The target is an ATP-binding cassette domain-containing protein from an unclassified Mesorhizobium.

Target sequence: MVGRDIADLFKRESRPSGENLLEIKGLTTERITGIDLSVRKGEVLGIAGLMGAGRSELAKAIVGYDRRLGGTVSMNGIPVPPDSPHAAIVAGIGFAPEDRKHEALLMFRSILDNAALCVADRTSSFGLFSRRKALDVVSPLAAKMAIKAPDLDVPVAKLSGGNQQKVVLARWLARQPMLLILDEPTRGIDIGAKADIYRLIEELAAGGIGLILISSEMPELIGLADRVLVMAEGRITAELNRPHIDETSILRHAMPRAALQREGLAP

Starting minibinder sequence: EKEYEAFILVEKIGGNLYLIAAFIDEEKGRARIEAVGFDLDRGTILKVLELSVPLSDVKSLEELLDRGLKLLEKVKRIVEEQ

All structures and effects on binding described here are computed by a model rather than measured.

## Round 1: Gly43 to Leu

Gly43, in the binder's fourth strand, hydrogen-bonds through its backbone to target Arg171. What happens when it becomes Leu?

Predicted affinity decreases, and the starting design remains the incumbent. Leu43 rests against target Arg171 and Trp172, but the hydrogen bond is gone. The added side chain probably keeps the backbone from approaching as glycine allows.

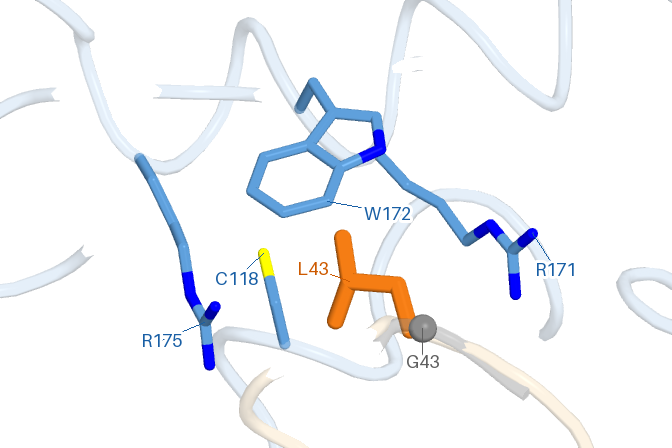
Gly43 to Leu, with the old residue in gray, the new side chain in orange, and target Cys118, Arg171, Trp172 and Arg175 in blue. Only one of the repeated predictions is pictured each time, with dashes for its possible hydrogen bonds; a bond that most other predictions lack is treated as absent in the text.

## Round 2: Lys12 to Phe

Lys12, in the binder's first strand, only grazes target Asp121. How does Phe fare in its place?

The mutation is disfavored by the calculation and is dropped. Phe12 lies against target Ala120 and Asp121, but binder Leu17 loses contact with target Leu117, and binder Leu40 with target Cys118. Accommodating the ring may cost hydrophobic packing elsewhere.

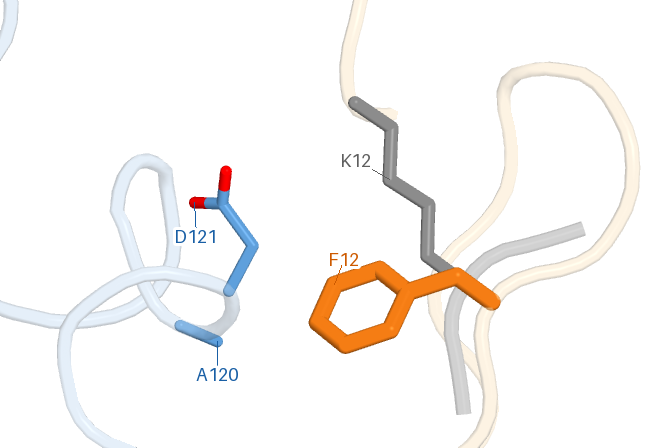
Lys12 to Phe, beside target Ala120 and Asp121.

## Round 3: Lys12 to Tyr

What if the same lysine, with its faint contact to target Asp121, becomes Tyr, whose ring carries a hydroxyl?

Computed binding goes down, so Lys12 stays. Tyr12 packs against target Ala120 and Asp121 and hydrogen-bonds to the backbone there, yet binder Leu40 again parts from target Cys118. Both aromatic rings share that loss, suggesting that bulk here disturbs the neighboring fit.

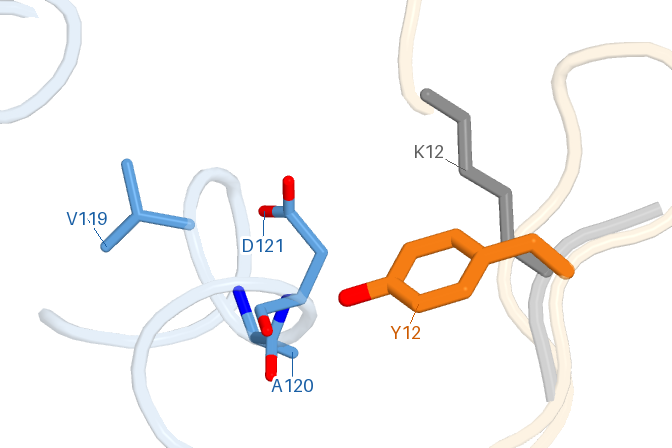
Lys12 to Tyr, with target Val119, Ala120 and Asp121.

## Round 4: Arg42 to Ile

Arg42 sits in a binder loop and leans on target Tyr65. What does a mutation to Ile do?

The result is a far poorer predicted binder, and the incumbent stands. Ile42 still touches Tyr65, so the contacts do not explain the large drop. Possibly a long, positively charged side chain suits the aromatic ring better than a short, branched one.

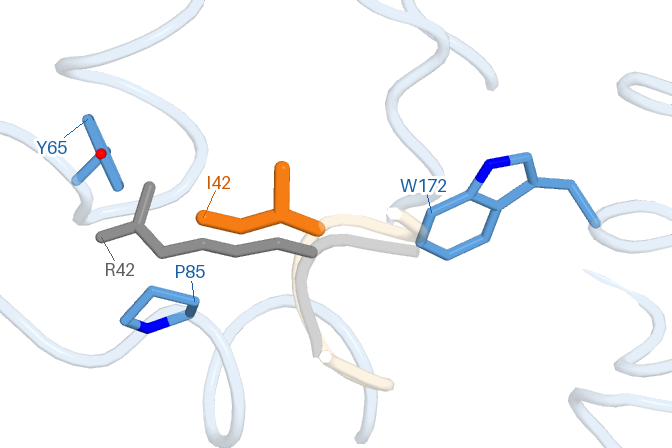
Arg42 to Ile, near target Tyr65, Pro85 and Trp172.

## Round 5: Ile8 to His

Ile8, in the binder's first strand, packs against target Phe129, and their backbones share a hydrogen bond. How does His compare?

Predicted affinity increases, and His8 joins the incumbent. It keeps both interactions with Phe129, while binder Glu34 now settles against target Arg109. The benefit may be indirect, since the contacts at position 8 itself are unchanged.

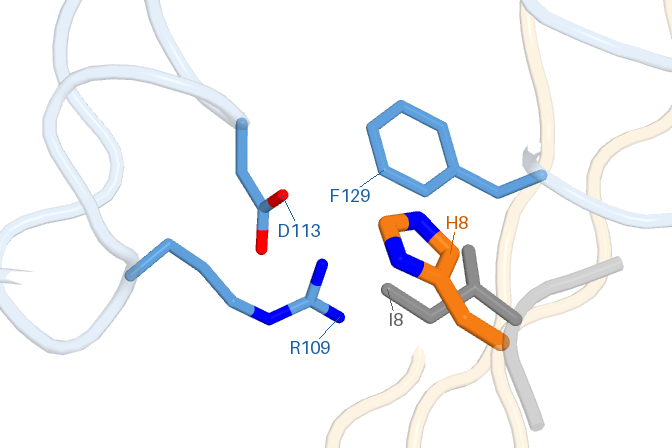
Ile8 to His, with target Arg109, Asp113 and Phe129.

## Round 6: Leu19 to Asn

Leu19, in the binder's second strand, brushes target Arg109 and Leu117. What follows from replacing it with Asn?

This mutation is favored by the calculation and is carried forward. Asn19 hydrogen-bonds to Arg109. Hydrogen bonds also appear between binder Arg32 and the backbone of target Phe108, and between the backbone of binder Glu34 and Arg109, although binder Ile45 loses contact with target Leu105. A polar amide probably suits the charged arginine better than a loosely placed leucine.

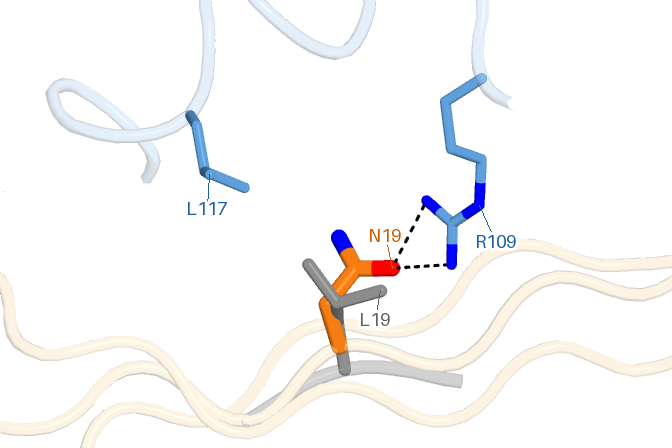
Leu19 to Asn, beside target Arg109 and Leu117.

## Round 7: Glu34 to Ala

Glu34, in the binder's third strand, now meets target Arg109 through packing, a backbone hydrogen bond and a salt bridge. What is the effect of Ala here?

The predicted effect is negative, and Glu34 is retained. Ala34 scarcely reaches Arg109. Binder His8 gains a hydrogen bond to that arginine, and the backbone of binder Arg42 bonds to target Tyr65, but these apparently cannot replace the acid's interactions.

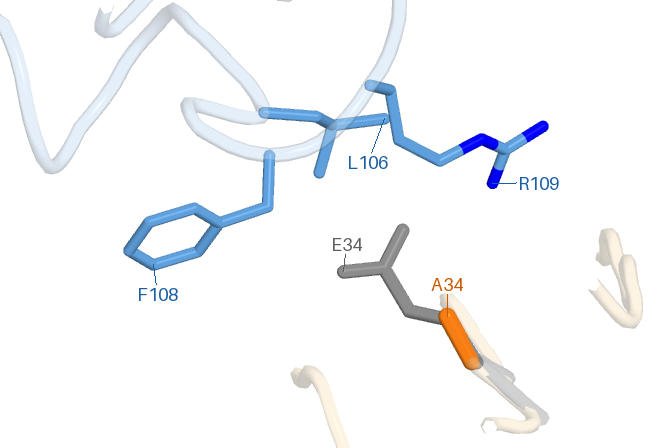
Glu34 to Ala, with target Leu106, Phe108 and Arg109.

## Round 8: Glu5 to Met

Glu5, in the binder's first strand, lies close to target Asp113, which is also negatively charged. How does the design respond to Met?

Computed binding goes down, and the mutation is discarded. Met5 removes the like-charge pairing but makes only glancing contact with Asp113. The contacts leave the decline unexplained; an apparent repulsion need not mark a place to improve.

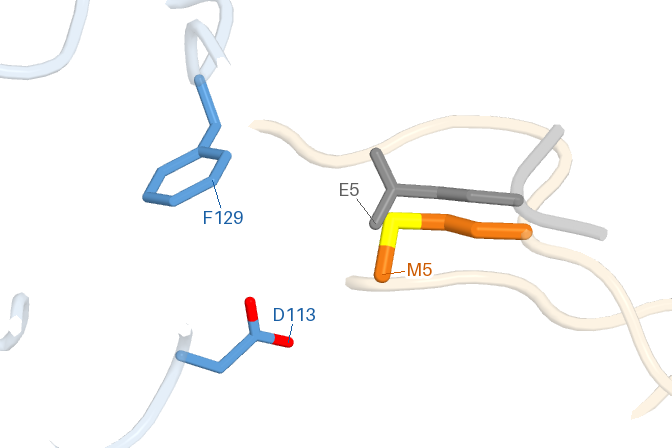
Glu5 to Met, near target Asp113 and Phe129.

## Round 9: Lys2 to Arg

Lys2, in a loop at the binder's N-terminus, has no lasting contact with the target. What happens with Arg?

Predicted affinity is about the same, so the incumbent keeps Lys2. Arg2 forms a salt bridge with target Asp151, but at a chain end, mobility and competition from water may cancel its value.

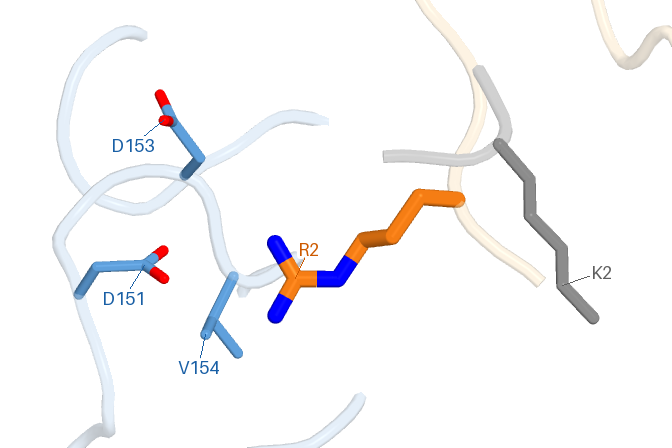
Lys2 to Arg, with target Asp151, Asp153 and Val154.

## Round 10: Glu50 to Gln

Glu50, in the binder's fourth strand, does not consistently touch the target. How does its neutral counterpart Gln fare?

Computed binding hardly moves, and Glu50 stays. Gln50 just skims target Phe108, so this position is probably too peripheral for its charge to matter much.

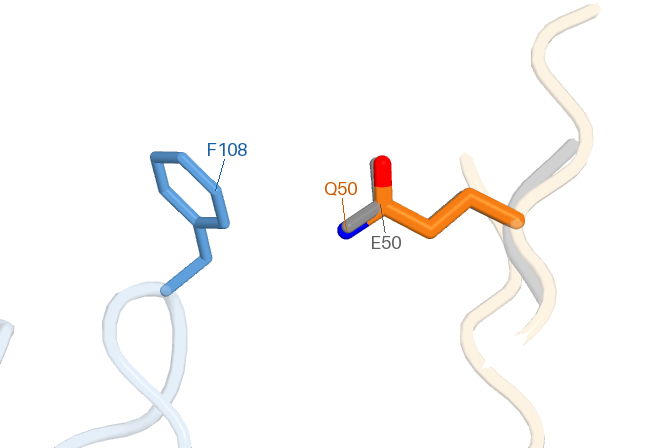
Glu50 to Gln, beside target Phe108.

## Round 11: Arg42 to Ile

Binder Arg42 still rests on target Tyr65 in the incumbent carrying His8 and Asn19. What does Ile do to this loop position in the new background?

It is again disfavored by the calculation, though less severely, and is not kept. Ile42 preserves the Tyr65 contact, so the cause remains unclear. Losses in both backgrounds suggest that arginine supplies something beyond simple packing.

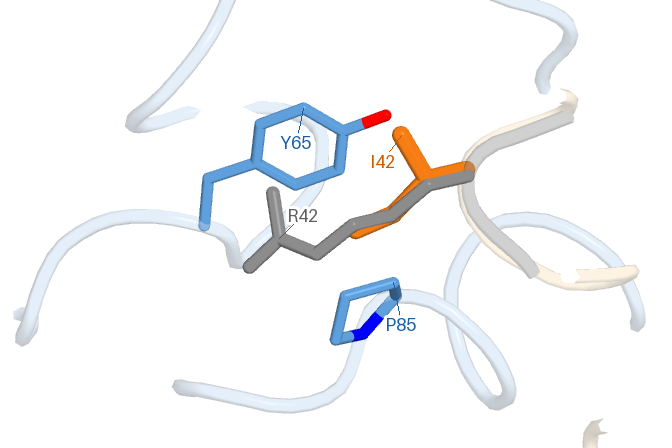
Arg42 to Ile, with target Tyr65 and Pro85.

## Round 12: Leu9 to Phe

Leu9, in the binder's first strand, sits against target Leu128. What comes of enlarging it to Phe?

The predicted effect is roughly neutral, leaving Leu9 in place. Phe9 meets the same target leucine, and the ring seems to find no further useful surface.

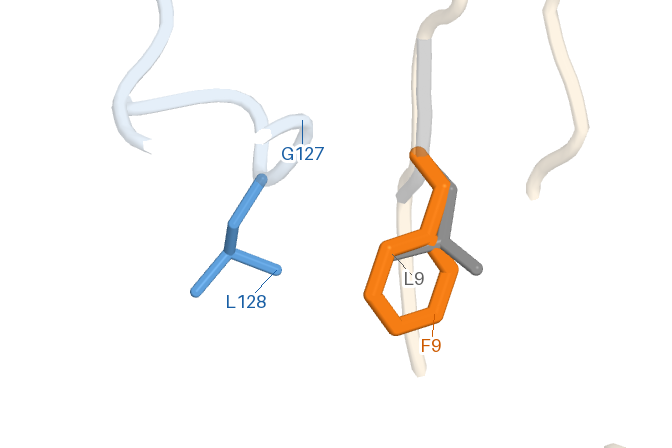
Leu9 to Phe, beside target Gly127 and Leu128.

## Round 13: Glu34 to Asp

Binder Glu34 holds target Arg109 by a salt bridge, packing and a backbone hydrogen bond. What if it is shortened to Asp?

The calculation has no clear preference, and the incumbent is unchanged. Asp34 keeps the salt bridge and packing without the backbone hydrogen bond. Set beside the alanine result, this suggests that an acid against Arg109 matters more than that bond.

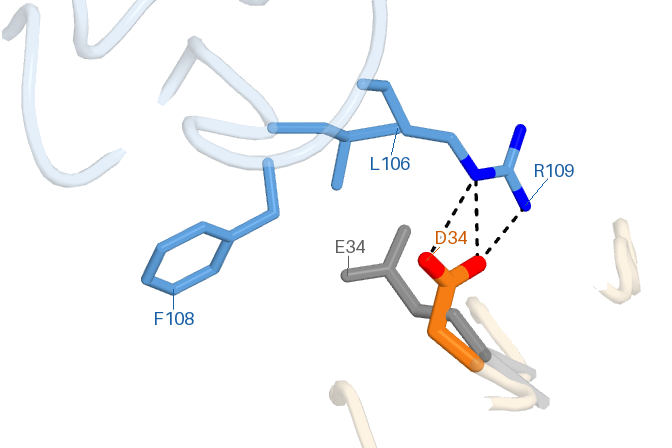
Glu34 to Asp, with target Leu106, Phe108 and Arg109.

## Round 14: Phe38 to Met

Phe38, in the binder's third strand, nestles against target Leu117, Cys118 and Arg171. How does Met perform there?

The variant is a poorer predicted binder, so Phe38 remains. Met38 reaches Leu117 and Arg171 but not Cys118. Binder Asp41 also loses target Ile89, while binder Ile45 regains target Leu105. A broad, rigid ring likely fills this patch better than a flexible chain.

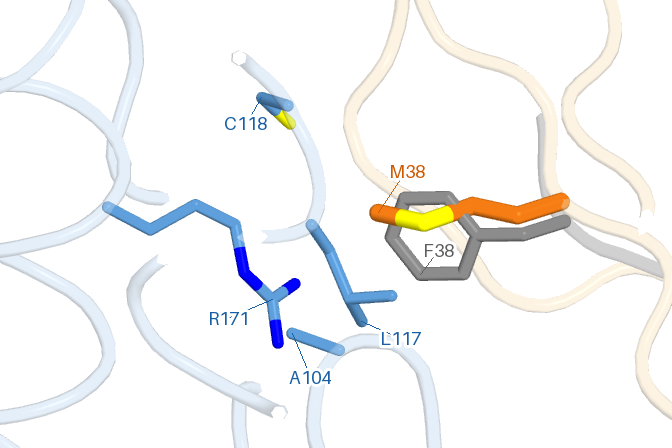
Phe38 to Met, among target Ala104, Leu117, Cys118 and Arg171.

## What the predictions favor

The best design carries Ile8 to His and Leu19 to Asn. It is a far better predicted binder than the start, and its interface is modelled with confidence.

Final sequence: EKEYEAFHLVEKIGGNLYNIAAFIDEEKGRARIEAVGFDLDRGTILKVLELSVPLSDVKSLEELLDRGLKLLEKVKRIVEEQ

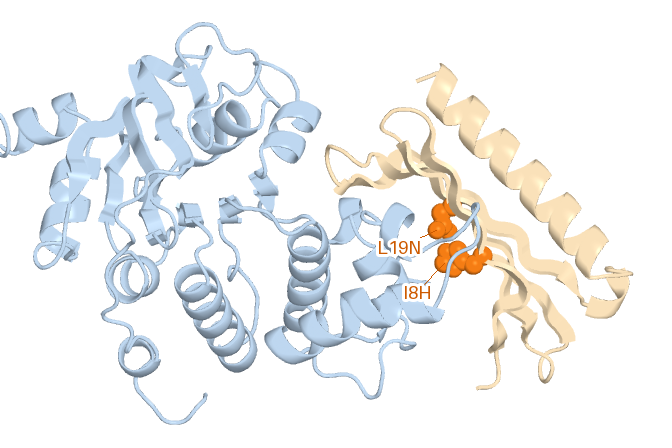
The whole final complex, with the target in pale blue, the binder in pale orange, and the side chains changed by Ile8 to His and Leu19 to Asn as orange spheres.

The predictions favor a binder that surrounds target Arg109 with polar partners: Asn at position 19 and an acid, Glu or Asp, at 34. Binder Phe23 also packs against that arginine, and binder Arg32 hydrogen-bonds to the adjacent target backbone. In the model, backbone hydrogen bonds join binder positions 8, 10 and 45 to target Phe129, Gly127 and Glu103, respectively, with His preferred over Ile at 8.

For hydrophobic packing, the calculation prefers Phe to Met at binder position 38, against target Leu117 and Cys118, and accepts Leu or Phe at 9. Binder Leu17, Val36, Leu40 and Asp41 add further contacts, though alternatives there are untested.

The predictions also favor keeping binder Glu5, Arg42 and Gly43, and show little to gain from Arg at 2 or Gln at 50. They argue against aromatic rings at 12, Leu at 43 and Ala at 34, each of which gives up existing interactions as it gains new ones.